# Mutating a minibinder against an AB hydrolase-1 domain protein

The target is an AB hydrolase-1 domain-containing protein from Bacteroidota.

Target sequence, possibly a single domain: MVIKEIKEKNSELDFKHLILIGHSNGGDMTVLFAQKYPDLVDKIISLDNRRMKIPRTIHPKIYSLRSMDQPADEGVLPTIEEQQKFEMTIIKLNNTIHNDMNDNGSRKQKREINNYILSFLNN

Starting binder: SVRVRRVPPGSKLNPASSDAPSLVLRPKGSSPDDRRALVETAEGDETVVRTVDVASLRVLEELVL

Modelled complex:
Amino acid sequence: MVIKEIKEKNSELDFKHLILIGHSNGGDMTVLFAQKYPDLVDKIISLDNRRMKIPRTIHPKIYSLRSMDQPADEGVLPTIEEQQKFEMTIIKLNNTIHNDMNDNGSRKQKREINNYILSFLNN
Amino acid sequence: SVRVRRVPPGSKLNPASSDAPSLVLRPKGSSPDDRRALVETAEGDETVVRTVDVASLRVLEELVL
Repeated sequence: MVIKEIKEKNSELDFKHLILIGHSNGGDMTVLFAQKYPDLVDKIISLDNRRMKIPRTIHPKIYSLRSMDQPADEGVLPTIEEQQKFEMTIIKLNNTIHNDMNDNGSRKQKREINNYILSFLNN
Repeated sequence: SVRVRRVPPGSKLNPASSDAPSLVLRPKGSSPDDRRALVETAEGDETVVRTVDVASLRVLEELVL
């Protein structure tokens, strides 16, 4: 990410309340970024990250969409109790495989994911 | 150098279109009903910055850095 360059050109933007969105490896990178710079991140929207432990935090706010076909590694996903405690939103997409959660998905799949992302951006 | 890339009418943002995360930036002091955000994504060797209507995910402008 080229935050410094963008910040120099766009001083009117809020660089202390970032929203990070990523699919698979990009989702794992949102987690790593939030671990390194926790005071800069307001929300993480992870589309089926599988390797990095999803943060159990009220802040940053945590949203994740999960595929029907690829389980996350042990410990990555919160339990139902953790989701309730930290107000996390974890949603399984019953008709979408991991590799469809990008440009490869059908129009209907993309529309469903976009509707969730819009909801998360505005929540 | 900065290039403006033409945006087809009705194009929508796909924030998960690359292996890199997308960075969503909003104006300082913005409220939940503010409609514009700047979305930065790495696409290969380029950094693409899009102005987006967050109510629809419609892409209004693309700049390539």

All structures and binding effects here are computational predictions, with no experimental measurements behind them.

## S17W/K28L/V54H

Problem: Would you expect S17W/K28L/V54H to hold the target more firmly than the starting binder does?

Solution: No, less firmly, by prediction, and the variant has no reliable pose. In the starting binder, loop residues Ser17 and Val54 only graze the target, whereas Lys28 lies against target Glu12, Leu13 and Asp14 and hydrogen-bonds to the backbones of Ser11 and Glu12. Lys28 seems to have the most to lose, but the three mutations cannot be separated. The starting binder remains the working design.

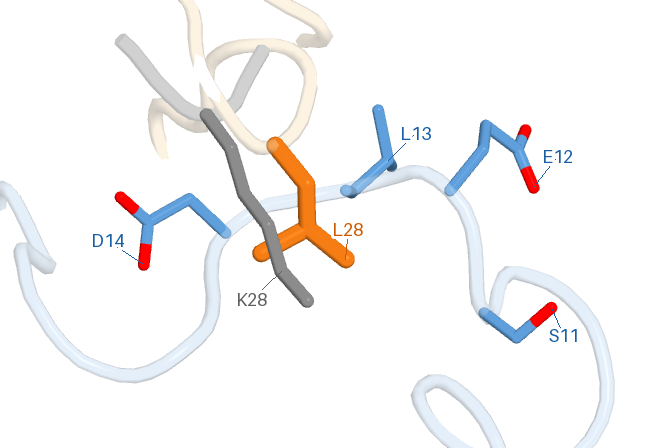
K28L beside target Ser11, Glu12, Leu13 and Asp14, with the old side chain gray, the new one orange and target residues blue. The close-ups each come from a single predicted structure, whose polar contacts are dashed; the text follows the consensus of the predictions, so the two can differ.

## K28W

Problem: Is K28W worth making?

Solution: Probably not; binding is predicted to fall, again without a trustworthy pose. This time binder Lys28 is the only residue changed. A flexible, positively charged side chain plausibly suits the target loop bearing acidic Glu12 and Asp14 better than a bulky, neutral ring does. Lysine stays.

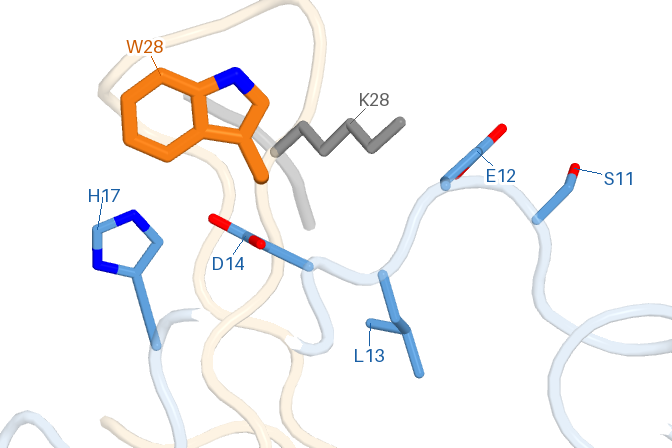
K28W with target Ser11, Glu12, Leu13, Asp14 and His17.

## A20P/L25A/E40R

Problem: Is A20P/L25A/E40R a gain-of-affinity combination?

Solution: No, it reduces predicted affinity and is dropped. In the working design, Ala20 brushes target Gly26 and Met29, Leu25 on the first strand rests on target Leu13, Phe15 and Leu18, and Glu40 on the second meets target Ile6. No dependable pose emerges for comparison. Alanine may cover the hydrophobic patch too thinly, though the stiffening proline or the charge reversal could also be responsible.

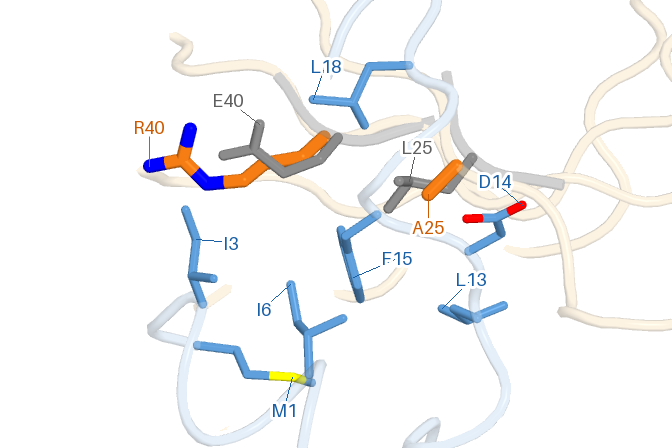
L25A and E40R with target residues including Ile6, Leu13, Phe15 and Leu18.

## E40Q

Problem: What happens to binding in the E40Q variant?

Solution: It likely goes up. Binder Glu40 lies against target Ile6, while Gln40 makes no lasting contact; elsewhere, binder Leu57 picks up target Ile117. Glutamine keeps glutamate's shape without its charge, so the benefit may come from removing a negative charge beside a hydrophobic side chain. E40Q joins the working design.

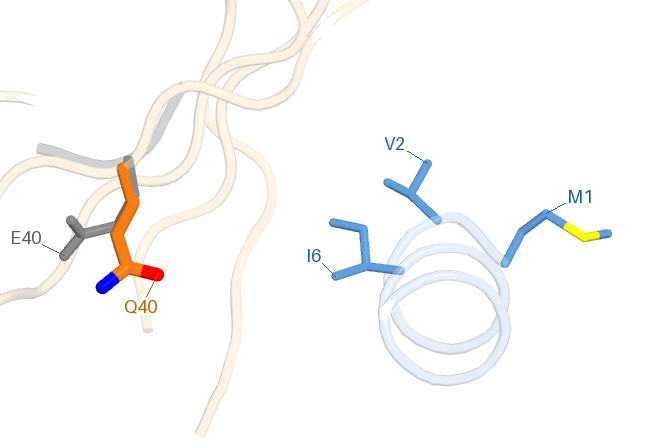
E40Q near target Met1, Val2 and Ile6.

## L25E/K28R

Problem: Does L25E/K28R strengthen binding to the target?

Solution: No, predicted binding gets much weaker, and the binder cannot be placed with confidence. Glutamate brings a charge to where binder Leu25 meets target Leu13, Phe15 and Leu18, which is probably costly. Arginine keeps the charge of binder Lys28 near target Glu12 and Asp14, but its broader tip may also contribute to the loss. Neither is kept.

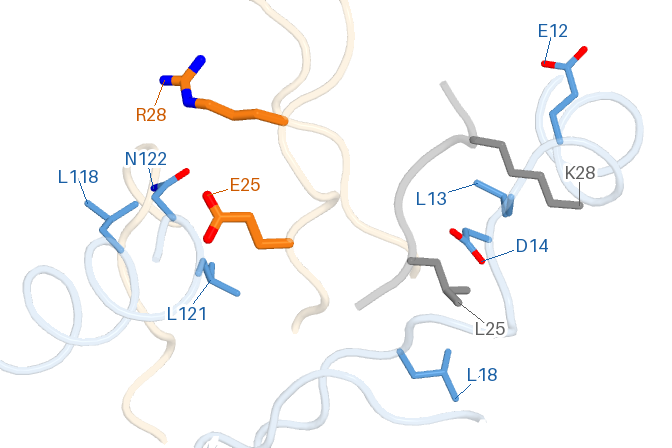
L25E/K28R laid onto the earlier design's pose, with target residues including Glu12, Leu13, Asp14 and Leu18.

## L13V/R26K/E61K

Problem: If the L13V/R26K/E61K variant were made, would it lose grip on the target?

Solution: No, its modelled grip stays about the same. Binder Val13 skims target Asn114 as leucine does. Binder Lys26 retains arginine's hydrogen bond to target Asp14, understandably, since it joins backbone to backbone. On the binder's fourth strand, Lys61 gives up glutamate's contact with target Val2, and a few other contacts shift. The working design is unchanged.

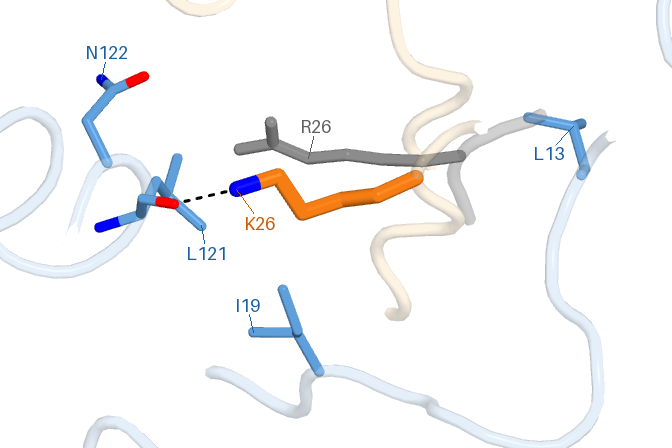
R26K with target Leu13, Ile19, Leu121 and Asn122.

## R35W/A55R

Problem: What do you think: does R35W/A55R leave the target bound more firmly than the working design does?

Solution: Yes, far more firmly, by prediction. Binder Arg35, in a loop, has no stable partner, but Trp35 settles against target Ile19 and Leu121 and hydrogen-bonds to Asn122. Its indole ring offers both a broad hydrophobic face and a hydrogen-bond donor, a good match for that site. Binder Arg55 rests on target Leu118, which alanine hardly reaches.

Elsewhere, binder Val2 gains target Glu5 and Lys9, and binder Asn14 adds a backbone hydrogen bond to target Asp103, while binder Pro15 and Ala16 shed some packing. Tryptophan looks the likelier source of the gain, but it is not tested alone. Both mutations are carried forward.

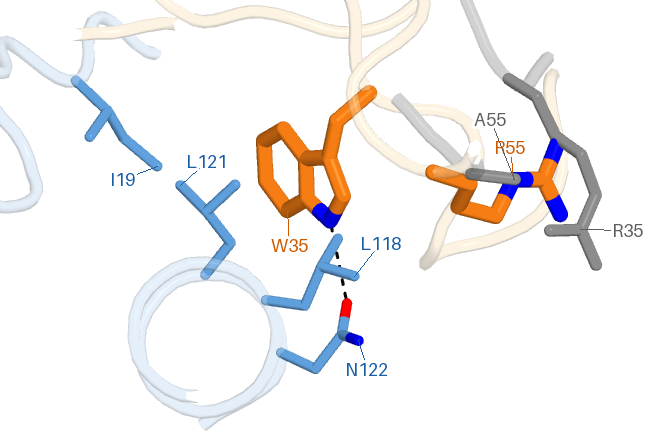
R35W/A55R with target Ile19, Leu118, Leu121 and Asn122, the old binder laid onto the new pose.

## L13F/P27S/V49I

Problem: Is there anything to gain from L13F/P27S/V49I?

Solution: Probably not; a drop in binding is predicted. Binder Phe13 stays marginal to target Asp103, and binder Ile49 meets target Ile6 as valine does. The clearer change is that binder Pro27 sits on target Leu13, whereas Ser27 only brushes it. Neighbouring binder Lys28 also loses its hydrogen bond to target Ser11, among other gains and losses. Proline may help shape this loop, though its role is not isolated. The variant is set aside.

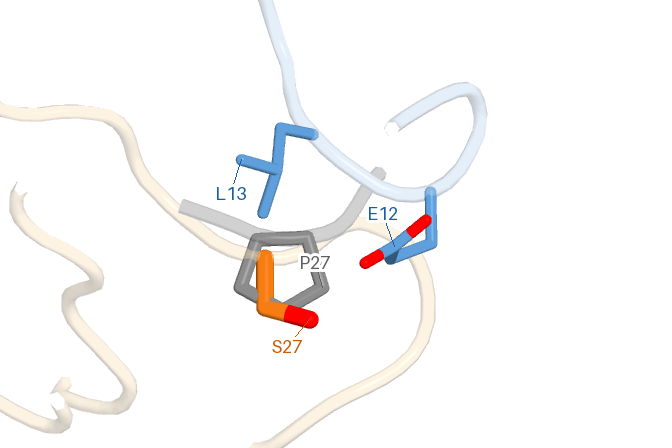
P27S beside target Glu12 and Leu13.

## L13N/A16L/W35M

Problem: Does L13N/A16L/W35M raise affinity?

Solution: No, predicted affinity falls sharply. Binder Met35 keeps target Leu121 but loses tryptophan's packing on Ile19 and hydrogen bond to Asn122. Binder Leu16 reaches target Leu47 and Ile117 in place of alanine's partner Ile21, and binder Asn13 has no consistent contact. Backbone hydrogen bonds from binder Asn14 to target Asp103 and binder Asp19 to target Gly26 disappear. Losing the indole and crowding the loop could both contribute. None of this is kept.

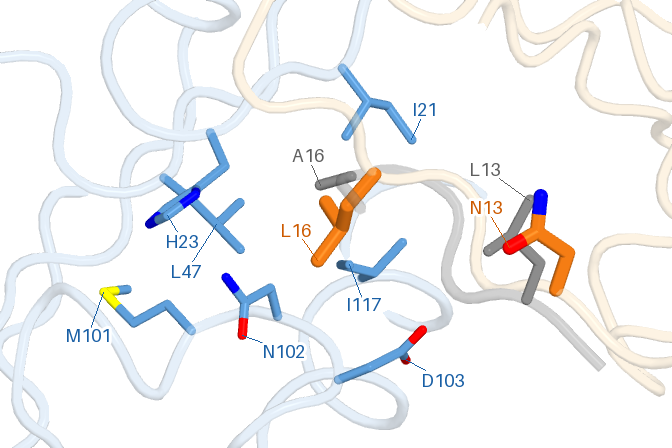
A16L and L13N with target residues including Ile21, Leu47, Asp103 and Ile117.

## R55P/L57N

Problem: How does binding respond to R55P/L57N?

Solution: It likely stays put. Binder Pro55 keeps arginine's packing on target Leu118 and adds backbone hydrogen bonds to Arg111 and Asn114. Binder Asn57 trades leucine's packing on target Asn114 for a hydrogen bond, and binder Asp33 bonds to target Asn122. Such bonds may do little more than replace bonds to water. The working design keeps Arg55 and Leu57.

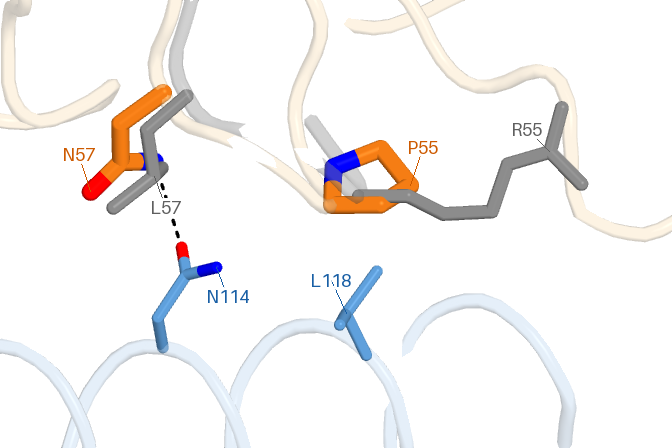
R55P/L57N with target Asn114 and Leu118.

## L13I

Problem: Does L13I strengthen the binder's hold on the target?

Solution: No, predicted binding stays about the same. Leucine and isoleucine at this binder loop position both just skim target Asp103, so the altered branching probably has little to act on. Binder Asn14 loses its packing on target Lys110 at no evident cost. Leucine remains.

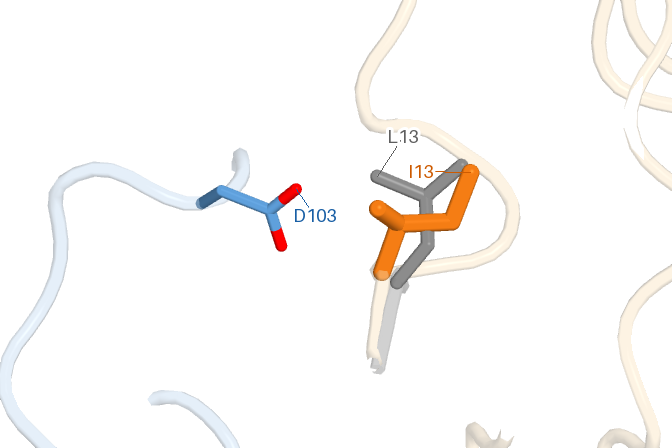
L13I near target Asp103.

## N14S/L25H/S31P

Problem: Would the N14S/L25H/S31P variant lose grip on the target?

Solution: No, its grip is predicted to tighten. Binder Ser14 preserves asparagine's hydrogen bonds to target Asp103 with a smaller side chain, letting go of Lys110. Binder His25 keeps leucine's contact with target Leu13 but not Phe15; unlike alanine or glutamate, it can be both sizeable and neutral. Binder position 31 has no steady contact before or after, though proline may stiffen its loop.

Binder Lys28 gains a backbone hydrogen bond to target Glu12 but loses the one to Ser11, and binder Arg26 and Pro27 release target Asp14 and Leu13, respectively. These contacts do not explain the improvement. All three mutations enter the working design.

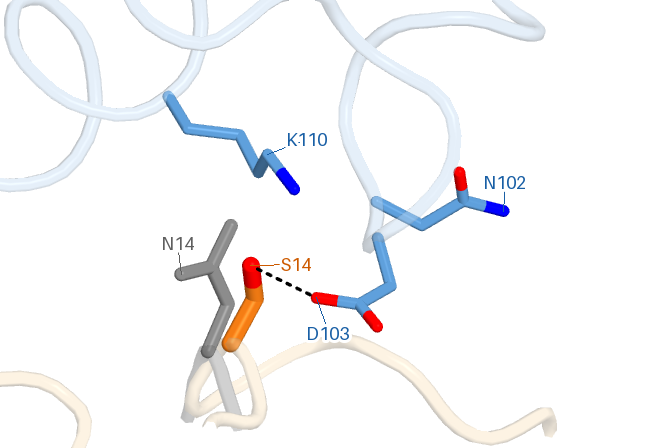
N14S with target Asn102, Asp103 and Lys110.

## D33L/L65R

Problem: I'm curious whether D33L/L65R binds more firmly than the working design. Does it?

Solution: No, far less firmly, by prediction, with no credible pose. Binder Asp33 only grazes target Asn122, while Leu65, ending the fourth strand, lies on target Val2 and Glu5. Arginine might seem a good partner for that glutamate, but may sacrifice hydrophobic packing on the valine. Leucine in the loop at 33 could also be harmful. Both are discarded.

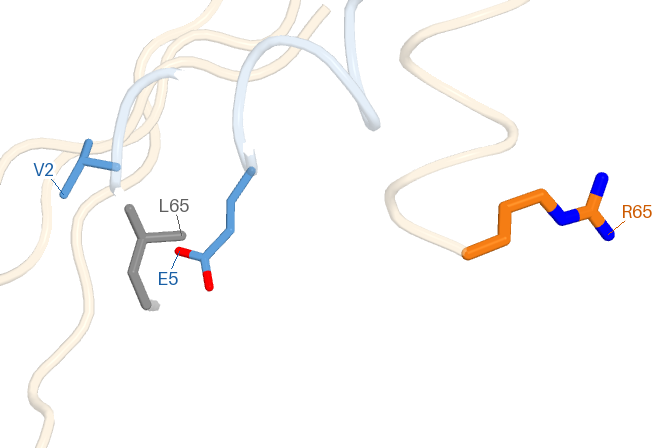
L65R laid onto the earlier design's pose, with target Val2 and Glu5.

## V49I

Problem: Is V49I worth making on its own?

Solution: Not for binding; no change is expected. Val49, on the binder's third strand, packs against target Ile6, while Ile49 lightly touches Val2 and Ile6. The extra carbon apparently finds no pocket to fill. This also suggests that the loss with L13F/P27S/V49I owes more to the other mutations, although the background differs. Valine stays.

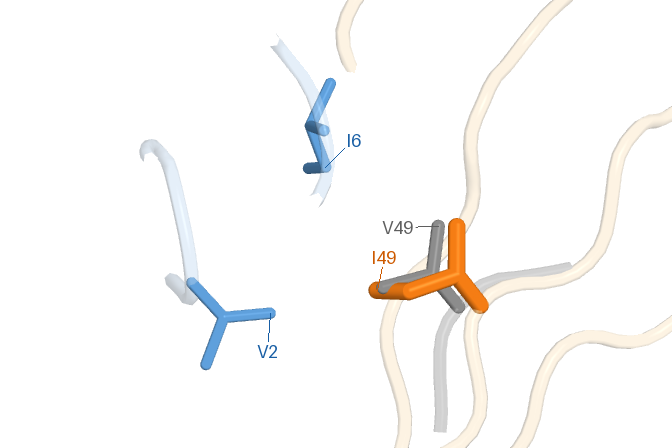
V49I with target Val2 and Ile6.

## D33T/V49I

Problem: Is D33T/V49I a gain-of-affinity pair?

Solution: No, predicted affinity is essentially unchanged. Binder Thr33, like aspartate, only brushes target Asn122, and Ile49 rests on target Ile6. Binder Lys28 gains packing on target Glu12 as binder Ser14 loses packing on target Asp103. Since V49I alone is neutral, the charge at 33 seems dispensable. The working design stands.

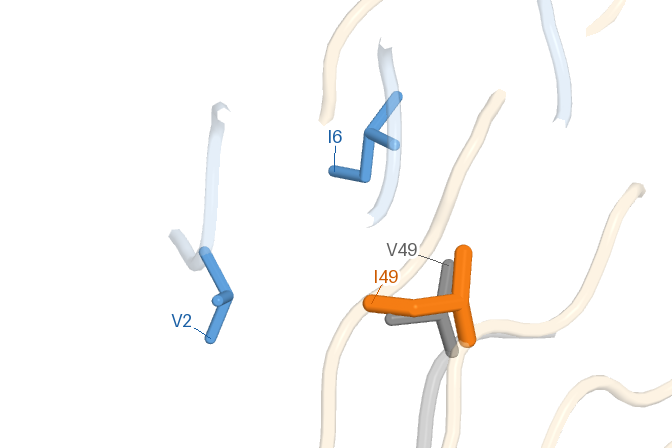
V49I in the D33T/V49I variant, with target Val2 and Ile6.

## P21E/S22L

Problem: What happens to binding with P21E/S22L?

Solution: It likely goes down a long way. Binder Glu21 still contacts target Met29, as proline does. Binder Leu22 keeps serine's backbone pairing with target Ile21 and adds packing there, while binder Ser14 loses a hydrogen bond to target Asp103. The local contacts hardly explain so large a fall; perhaps proline braces the entry to the first strand, or leucine crowds it. Neither is adopted.

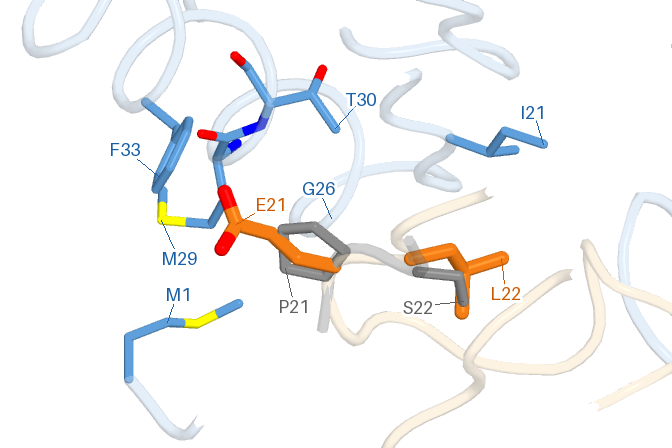
P21E/S22L with target residues including Ile21, Gly26, Met29 and Thr30.

## The resulting design

The best design carries N14S/L25H/S31P/R35W/E40Q/A55R. It is predicted to bind far better than the starting binder, and its modelled interface is confident.

Final sequence: SVRVRRVPPGSKLSPASSDAPSLVHRPKGSPPDDWRALVQTAEGDETVVRTVDVRSLRVLEELVL

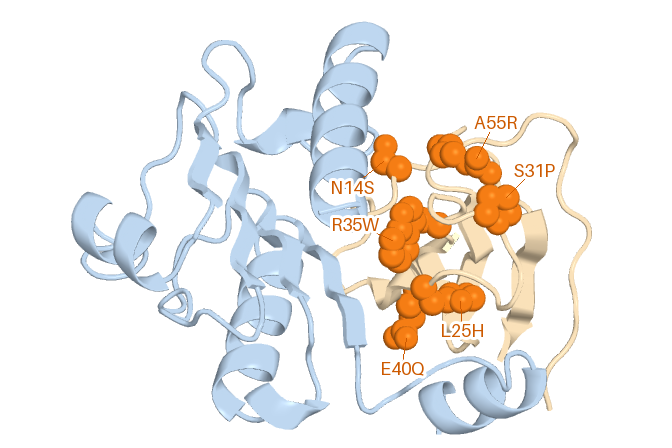
The final complex, with the target pale blue, the binder pale orange and side chains that differ from the start as orange spheres.

## What this target wants from a binder

The predictions favor a binder strand paired with the target's own, joining the backbones of binder Ser22 and Val24 to target Ile21 and Ile19. Hydrophobic side chains flank that pairing: binder Leu23 on target Phe15, Leu18 and Leu20, Val24 on target Ile19, Ile21 and Leu121, and Leu38 on target Leu13. The largest predicted gain includes binder Trp35, whose ring covers target Ile19 and Leu121 while hydrogen-bonding to Asn122.

Around this core, they favor a small polar binder residue at 14 for target Asp103, lysine at 28 by the target's acidic loop, neutral glutamine at 40, and a side chain at 55 that reaches target Leu118. Binder positions 13, 33 and 49 tolerate modest changes without predicted benefit.

The predictions argue against tryptophan at binder position 28. Less certainly, because these mutations come in groups, they disfavor alanine or glutamate at 25, leucine at 16 or 22, and replacing binder Pro21, Pro27, Trp35 or Leu65.